Nanobody substitutions against a Nocardioides TlpA disulfide reductase family protein

The target, a TlpA disulfide reductase family protein from Nocardioides, or possibly one domain of it: MRVLPDLSLRCLTSQEEVRLRDLGGRAMVVNLWATWCGPCRAEMPMLQAAHDDLGGQVAFLGVGTKDPSTVAGPFLEEVGVRYPQVVDPAAELLRATQVPGLPVTLFLAPDGEIVDQHIGRLDRDTLDELVAKILEDAASRH

The starting nanobody (VHH): QVQLVESGGGLVQVGGSLRLSCVVSGSTSSSNFLGWYRQAPGKRREMVADIFLPTDINYAGSVKGRFTISRDNAKKTSYLQMNNVKPEDTGVYYCRLVFSLDYWGQGTQVTVSS

Here is the predicted structure of the unmutated complex.
């Protein structure tokens, strides 16, 4: 999968929909998670810390998979995640990845091209390496 | 055809305020990324502020606490409120939208005088 599929997903905190093909402007980390996913819970505080450390150089987007918004919000508060979220109750994005489980993390160049993906729990060192790769890729496209 | 038109620039005294506007026209259904950039004479264009989705707002360190970015999706307009301006804020201010393509306005000049 070289680009995100042509899906529109609803923002968790508003009635706005996000067309995934319209994402761009910054290098981006897209994290697919669910409230019932233990490895997701384990990594998400670290993802928030990385978001804060990067200071806006990299945008983070969470995709709440198979969860209704009523359980996703409290879960995000518990793990301390504050970056933007969309909901995917039918797991359409996860199905498009052809990965059978969660978490899945996609690494996007500023033009929306998927440069890399990571299946399963991330640690900070692996995240930093993959982020550096998308930032290097963005620079070389210039 | 998507077009961005900035307005609200001009001469402002040190410590004063300006509000810049960027109106998006053309056939676009949504925008997930809005940004304001500036370029001072002899310098590279730099990010000032951006919005990614409704809640992810970022500022350059030199403008934090003084500038505020916002948007009104119904009016397809982005705003940059500039308060307590300094001489280093002088430059041409550009708005940027990203969909499938990267769109820039033509710029609006801000000049800070003492």
């Amino acid at each position: 999968m070289r680009v995100l599929p042509d899906l529109s997903l609803r923002c968790l905190t508003s009635q706005e929909e996000v067309r995934l093909r319209d994402l761009g402007g910054r290098a981006m980390v897209v994290n697919l998670w669910a409230t019932w996913c233990g490895p997701c819970r384990a990594e998400m505080p670290m993802l928030q810390a990385a978001h804060d450390d990067l200071g806006g150089q990299v945008a983070f987007l969470g995709v709440g998979t198979k969860d209704p918004s009523t359980v996703a919000g409290p879960f995000l508060e518990e793990v301390g995640v504050r970056y933007p979220q969309v909901v995917d109750p039918a797991a359409e994005l996860l199905r498009a990845t052809q990965v059978p489980g969660l978490p899945v993390t996609l690494f996007l160049a500023p033009d929306g091209e998927i440069v890399d993906q990571h299946i399963g729990r991330l640690d900070r060192d692996t995240l930093d390496e993959l982020v550096a790769k998308i930032l290097e890729d963005a620079a070389s496209r210039h | 055809q998507v077009q961005l038109v900035e307005s609200g620039g001009g001469l402002v005294q040190v410590g004063g305020s300006l509000r810049l506007s960027c109106v998006v026209s053309g056939s676009t259904s949504s925008s997930n990324f809005l940004g304001w950039y500036r370029q001072a004479p002899g310098k590279r264009r730099e990010m000032v502020a951006d919005i990614f989705l409704p809640t992810d707002i970022n500022y350059a360190g030199s403008v934090k606490g003084r500038f505020t970015i916002s948007r009104d999706n119904a009016k397809k307009t982005s705003y940059l409120q500039m308060n307590n301006v300094k001489p280093e804020d002088t430059g041409v201010y550009y708005c940027r939208l990203v969909f499938s393509l990267d769109y820039w306005g033509q710029g609006t000049q801000v000049t800070v005088s003492s």

The site on the target runs from strand residues Glu16 and Val18 through helical Arg21, Asp22 and Leu23 into a loop of Gly24, Gly25 and Arg26. Nearby lie helical His51, strand residues Met28, Ala59, Phe60 and Leu61, and loop residues Gly55, Gly56 and Pro84. All structures and effects here come from prediction, and no binding was measured. Numbering is sequential along each chain. Every substitution is in a binding loop (CDR) of the nanobody, and each variant is made from and compared with the incumbent, the best design so far. The first incumbent is the starting nanobody, which has no reliably predicted binding position.

The first variant changes valine 98 to alanine and serine 100 to glycine, both in CDR3. Predicted affinity rises, and it becomes the incumbent. The nanobody now settles on the site, with Ala98 against target Gly24 and Gly100 grazing target Arg21, Asp22 and Asp111. Smaller side chains may let CDR3 approach the target's backbone, though neither substitution is tested alone.

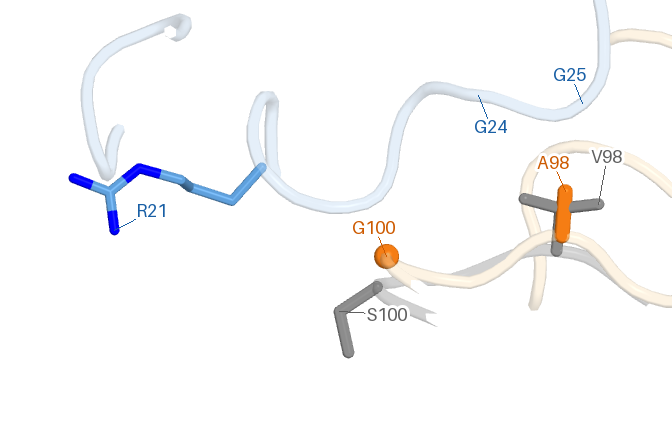
Valine 98 to alanine and serine 100 to glycine near target Arg21, Gly24 and Gly25, with old side chains gray, new ones orange and target residues blue. Each close-up shows one of several predicted models, with close polar atoms joined by dashes; some don't hold up in repeat predictions, and the text doesn't count them.

Changing phenylalanine 33 to leucine in CDR1 and arginine 96 to histidine in CDR3 is predicted to weaken binding. In the incumbent, Phe33 rests on target Gly25 and Arg26, and Arg96 hydrogen bonds to the Gly25 backbone. The variant cannot be placed reliably, perhaps because histidine is too short to keep that bond.

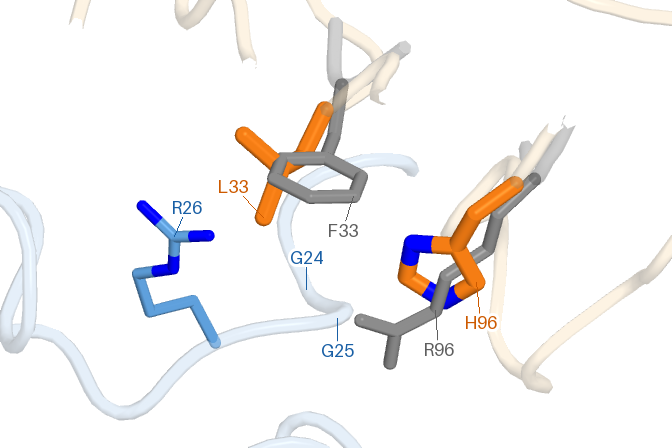
Phenylalanine 33 to leucine and arginine 96 to histidine, with target Gly24, Gly25 and Arg26.

With asparagine 32 to valine and phenylalanine 33 to aspartate in CDR1, predicted affinity falls sharply. Asn32 lies against target Leu23 in the incumbent, beside the Phe33 contacts, but the variant has no dependable position. Aspartate could in principle pair with target Arg26, yet no such benefit appears.

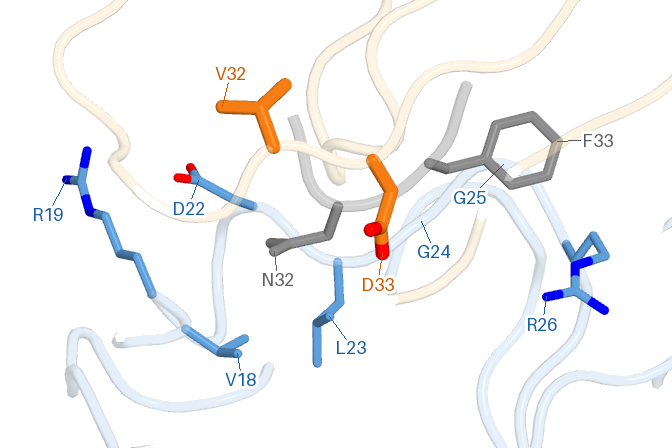
Asparagine 32 to valine and phenylalanine 33 to aspartate, with target Asp22, Leu23, Gly25 and Arg26.

Phenylalanine 99 to aspartate and glycine 100 to serine, in CDR3, leave predicted affinity essentially unchanged, and the incumbent stays. Asp99 touches target Asp22 as phenylalanine does, but brings like charges together. New hydrogen bonds, between the backbones of Asp99 and target Gly25 and from binder Asn32 to the target Asp22 backbone, may offset the repulsion. Ser100 makes only light contact.

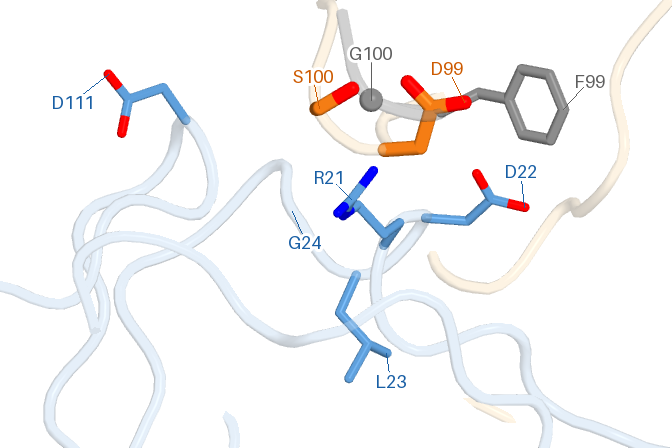
Phenylalanine 99 to aspartate and glycine 100 to serine, with target Arg21, Asp22, Gly24 and Asp111.

Asparagine 58 to glutamine in CDR2, together with phenylalanine 99 to tryptophan, is predicted to weaken binding greatly. The incumbent holds Asn58 against target Gly56 and Phe99 against target Asp22. Both replacements are larger, so crowding at either spot could explain why the variant finds no clear position.

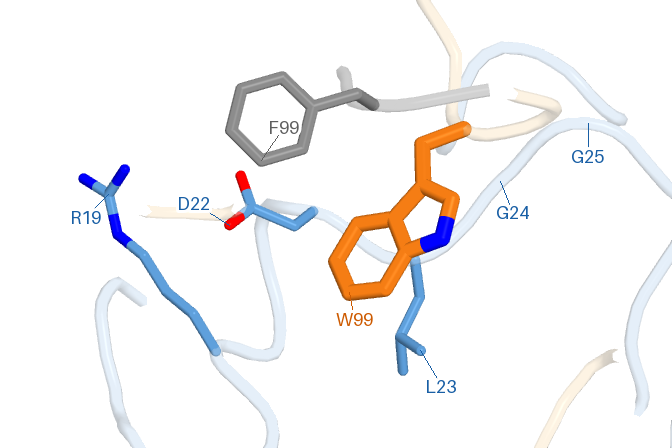
Phenylalanine 99 to tryptophan, with target Asp22, Leu23, Gly24 and Gly25.

When the only substitution is aspartate 50 to tyrosine in CDR2, predicted affinity decreases. Asp50 forms a salt bridge with target Arg26, and tyrosine replaces that charge with a bulky ring. The predicted complex becomes uncertain, which could reflect the lost pairing, the added bulk or both.

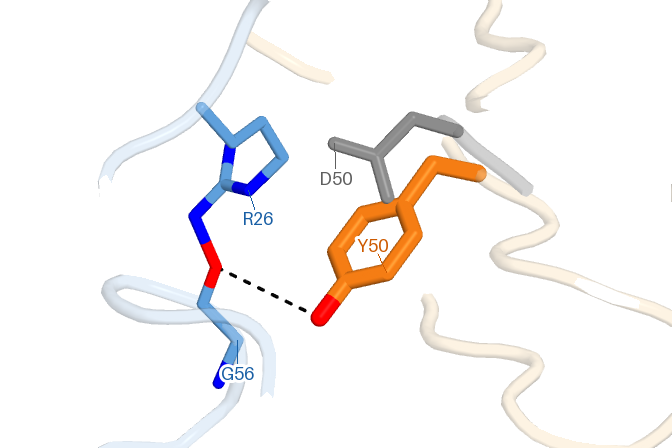
Aspartate 50 to tyrosine, with target Arg26 and Gly56.

The next variant combines phenylalanine 33 to threonine, aspartate 50 to threonine, phenylalanine 99 to isoleucine and glycine 100 to serine. Predicted affinity falls. The ring and the charge that meet target Arg26 both disappear, while CDR3 changes beside target Asp22. No convincing complex emerges, and the loss cannot be assigned to one substitution.

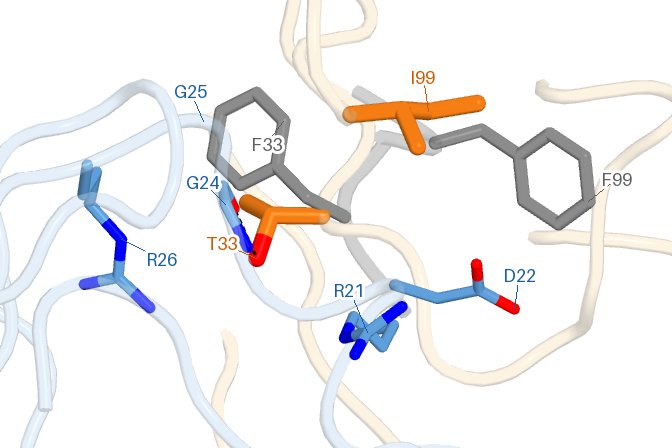
Phenylalanine 33 to threonine and phenylalanine 99 to isoleucine, with target Asp22, Gly25 and Arg26.

Asparagine 32 to glutamine with asparagine 58 to glycine gives a large decrease in predicted affinity. The side chain at target Leu23 lengthens, and the one at target Gly56 is removed. Either change might unseat the nanobody, whose placement is now unresolved.

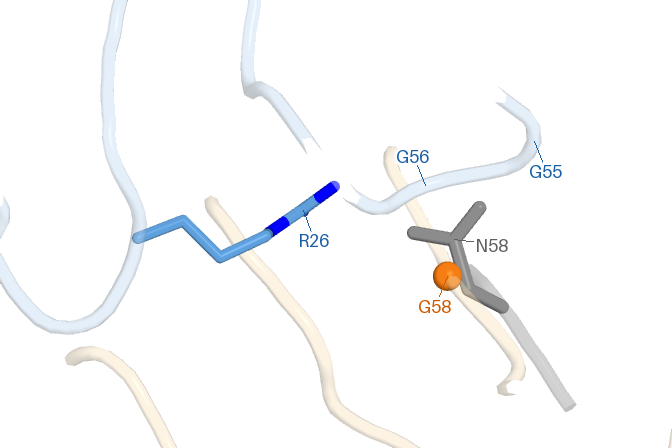
Asparagine 58 to glycine, with target Arg26, Gly55 and Gly56.

For phenylalanine 33 to isoleucine, asparagine 58 to aspartate, alanine 98 to valine and glycine 100 to proline, predicted affinity falls steeply. No reliable complex remains. Valine restores bulk where Ala98 meets target Gly24, and proline restricts the CDR3 backbone. Both are plausible causes, but the residues facing target Arg26 and Gly56 also change.

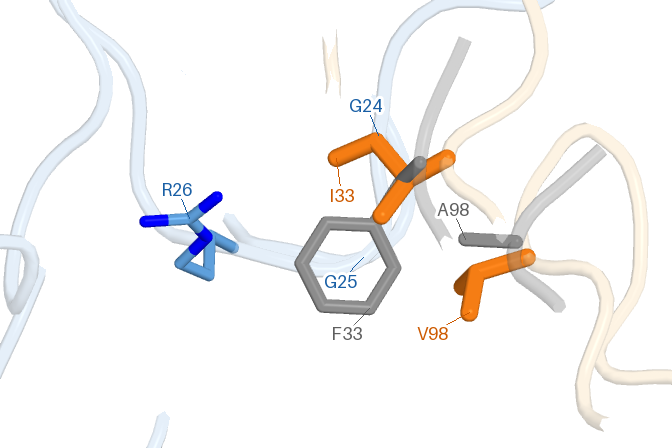
Phenylalanine 33 to isoleucine and alanine 98 to valine, with target Gly24, Gly25 and Arg26.

Another variant carries phenylalanine 33 to tyrosine, aspartate 50 to proline, leucine 53 to phenylalanine and glycine 100 to proline. It is predicted to weaken binding substantially. It gives up the salt bridge to target Arg26 and enlarges CDR2 residue Leu53, which sits against target Val18 and Pro84. The prolines may also distort their loops, but the position is too uncertain to tell.

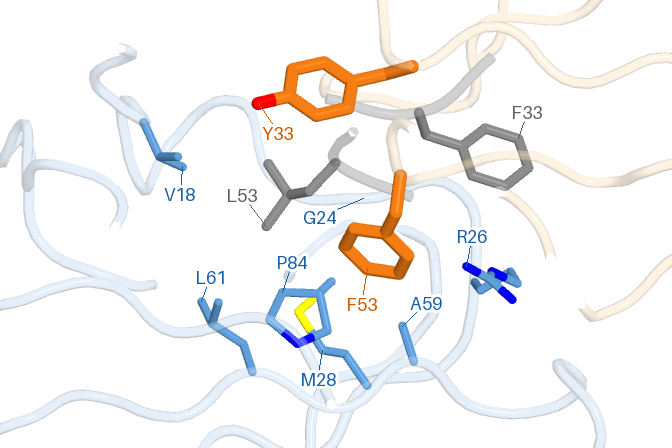
Phenylalanine 33 to tyrosine and leucine 53 to phenylalanine, laid onto the incumbent's pose, with target Val18, Arg26 and Pro84.

Pairing asparagine 32 to glutamine with asparagine 58 to proline makes predicted affinity fall markedly. The contacts with target Leu23 and Gly56 give way to an undefined placement. Every variant that alters Asn58 has fared much worse, suggesting that it suits target Gly56, although each also carries other substitutions.

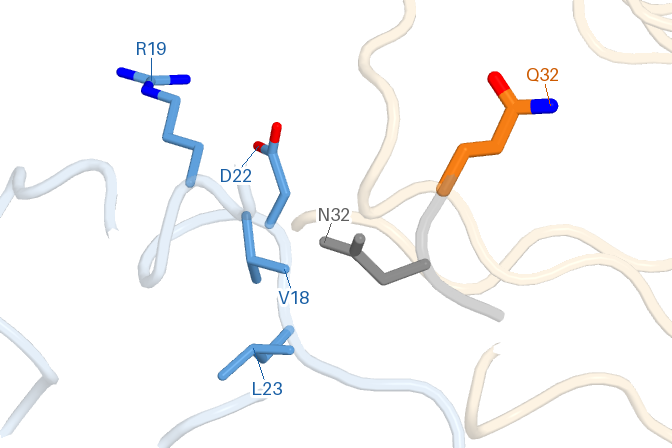
Asparagine 32 to glutamine, laid onto the incumbent's pose, with target Val18, Asp22 and Leu23.

Phenylalanine 99 to isoleucine and leucine 101 to arginine, in CDR3, are predicted to strengthen binding, and both enter the incumbent. Ile99 keeps the contact with target Asp22, while neither leucine nor arginine at 101 touches the target consistently. The contacts do not explain the gain.

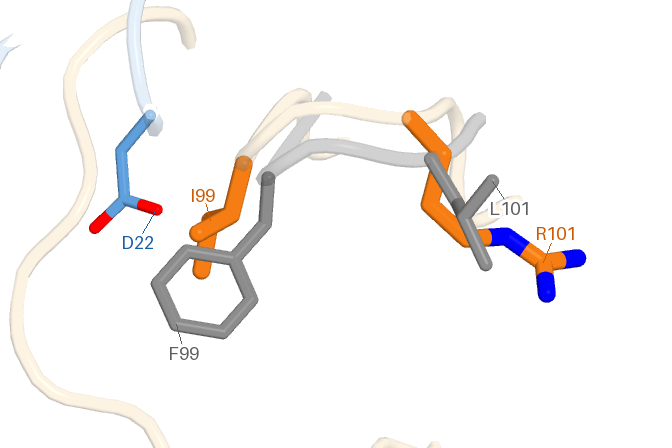
Phenylalanine 99 to isoleucine and leucine 101 to arginine, with target Asp22.

Isoleucine 99 to threonine leaves predicted affinity about level, so isoleucine is kept. The smaller, more polar threonine only brushes target Asp22, suggesting that close side-chain packing here contributes little.

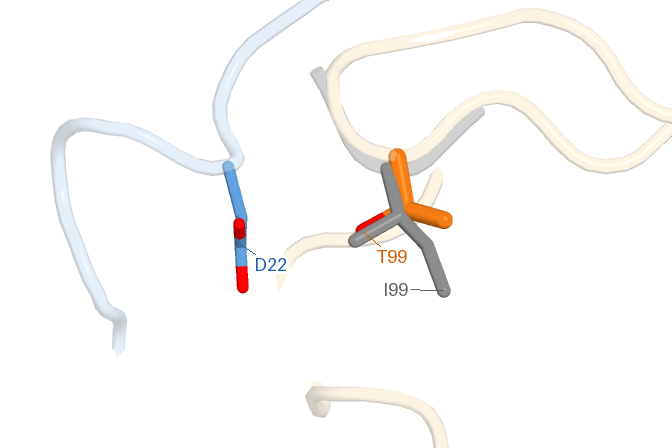
Isoleucine 99 to threonine, with target Asp22.

With asparagine 32 to isoleucine alone, predicted affinity increases greatly, and this variant becomes the incumbent. Asn32 by now only skims target Asp22, whereas Ile32 lies against both Asp22 and Leu23. A branched nonpolar side chain probably suits the leucine better than an amide does. The earlier valine, also branched, came with Asp33 and so does not test this idea. The gain comes even though binder Phe52 leaves target Leu23 and binder Arg96 nears the like charge of target Arg26.

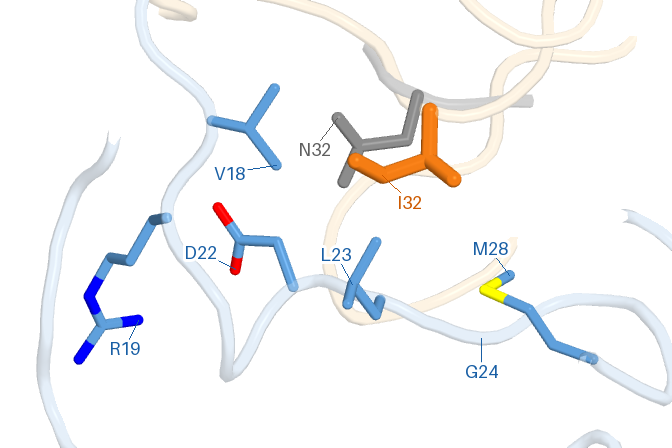
Asparagine 32 to isoleucine, with target Val18, Asp22, Leu23 and Met28.

Leucine 34 to methionine in CDR1, with aspartate 50 to asparagine, makes predicted affinity decrease. Position 34 has no consistent target contact either way. Asn50 loses the salt bridge to target Arg26 and merely grazes target Gly56. Binder Phe52, Asn58 and Ala98 pick up target Leu23, Gly55 and Gly25, respectively, but binder Phe33 leaves target Gly25 and Met28, and binder Ser30 leaves target Glu16. The losses appear to outweigh the gains.

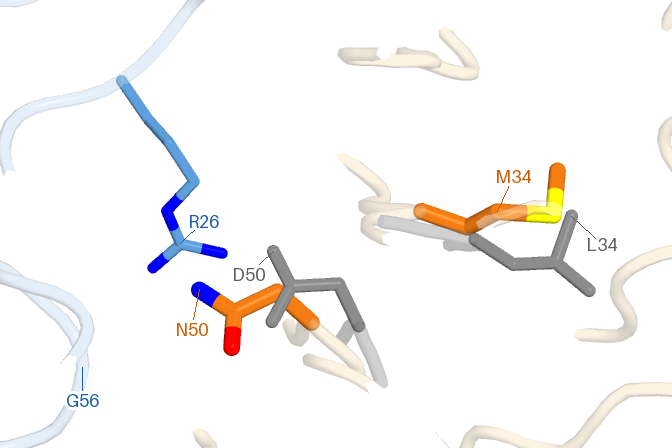
Leucine 34 to methionine and aspartate 50 to asparagine, with target Arg26 and Gly56.

A further variant joins phenylalanine 33 to serine, aspartate 50 to asparagine, proline 54 to glycine in CDR2 and aspartate 102 to alanine in CDR3. Predicted affinity rises, and all are carried forward. Ser33 trades the ring's broad contact, reaching from target Gly24 to Met28 and Ala59, for a hydrogen bond to target Arg26. Asn50 gives up the salt bridge but now hydrogen bonds to the target Gly56 backbone. Gly54 loses proline's contact with target Ser14, and Ala102 lightly touches target Gly25. Binder Phe52, Asn58 and Ala98 gain the same contacts as in the preceding variant, and Ser30 again leaves target Glu16. Serine may compensate for the missing salt bridge by engaging Arg26 itself, but no substitution is isolated.

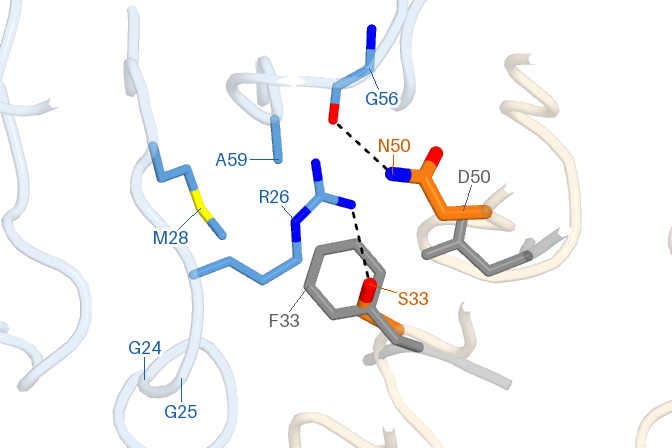
Phenylalanine 33 to serine and aspartate 50 to asparagine, with target Gly25, Arg26, Met28 and Gly56.

Glycine 100 to lysine is predicted to weaken binding severely. In the incumbent, Gly100 makes backbone-to-backbone hydrogen bonds with target Asp22 and Gly24, whereas Lys100 only brushes target Arg21 and Asp22. The hydrogen bonds of binder Ser33 and Asn50 also vanish, as does the contact of binder Phe52 with target Leu61. A long side chain probably prevents the close backbone approach and shifts the whole interface.

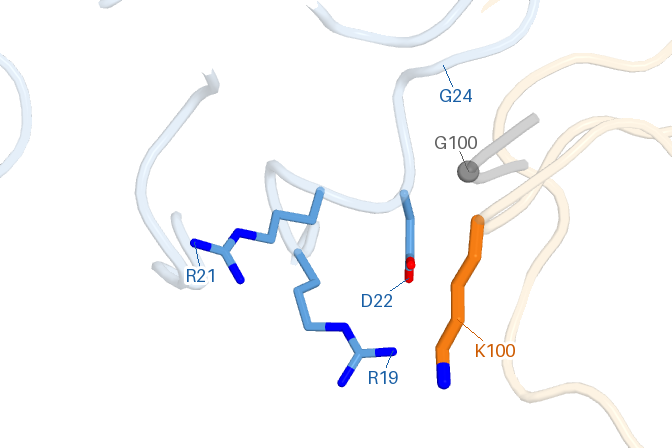
Glycine 100 to lysine, with target Arg21, Asp22 and Gly24.

On changing phenylalanine 52 to tryptophan in CDR2, predicted affinity falls. Phe52 sits among target Leu23, Met28, Ala59, Leu61 and Pro84. Tryptophan keeps most of these and hydrogen bonds to the target Phe60 backbone, but loses Leu61. Binder Leu53 gains target Leu23, while binder Asn50 loses its bond to target Gly56. The larger ring seems to fit this nonpolar patch less well.

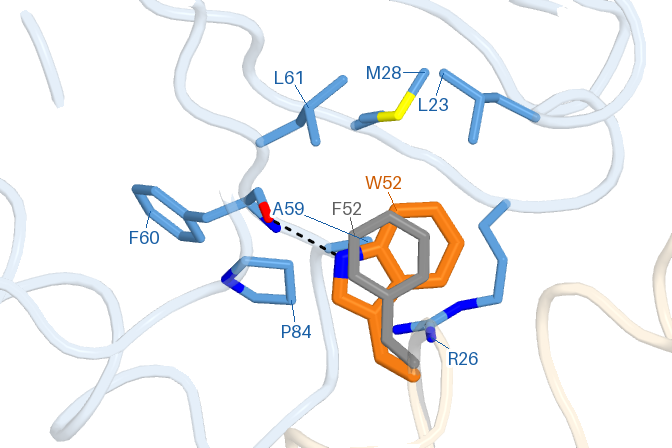
Phenylalanine 52 to tryptophan, with target Leu23, Met28, Ala59, Phe60, Leu61 and Pro84.

The best design overall carries Ile32, Ser33, Asn50, Gly54, Ala98, Ile99, Gly100, Arg101 and Ala102. Its interface is predicted with confidence, and its predicted affinity is far above that of the start.

Its sequence is: QVQLVESGGGLVQVGGSLRLSCVVSGSTSSSISLGWYRQAPGKRREMVANIFLGTDINYAGSVKGRFTISRDNAKKTSYLQMNNVKPEDTGVYYCRLAIGRAYWGQGTQVTVSS

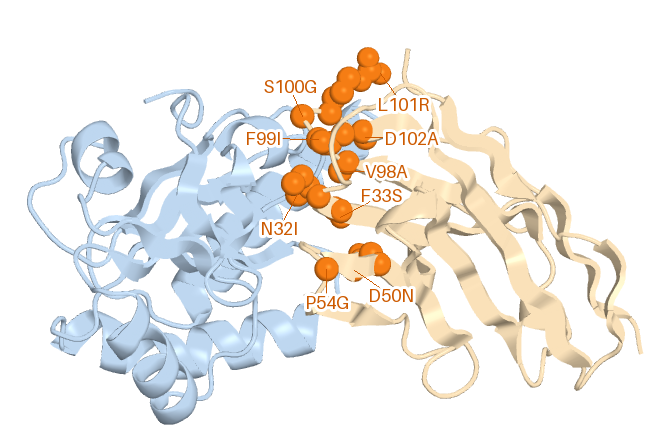
The whole final complex, with the target pale blue, the nanobody pale orange and side chains that differ from the start as orange spheres.

The predictions favor a binder that covers the target's nonpolar patch and hydrogen bonds to its exposed backbone. Single substitutions give the clearest support for isoleucine at 32 against target Asp22 and Leu23, phenylalanine at 52 around target Met28 and Leu61, and glycine at 100. In CDR3, small Ala98 lies on target Gly25 and Arg26, the Gly100 and Arg101 backbones bond to target Gly24, and Arg96 bonds to the target Gly25 backbone. Position 99 tolerates isoleucine or threonine.

Compact polar residues are favored around target Arg26 and Gly56, with Ser33 and Asn50 supported only in combination and Asn58 retained. The design's remaining contacts, not tested individually, are Leu53 on target Pro84, Asp56 hydrogen bonded to target His51, and framework Met47 on target Gly56. The predictions argue against lysine at 100, tryptophan at 52 and tyrosine at 50 and, less certainly, against introducing prolines or removing Asp50 without another partner for target Arg26.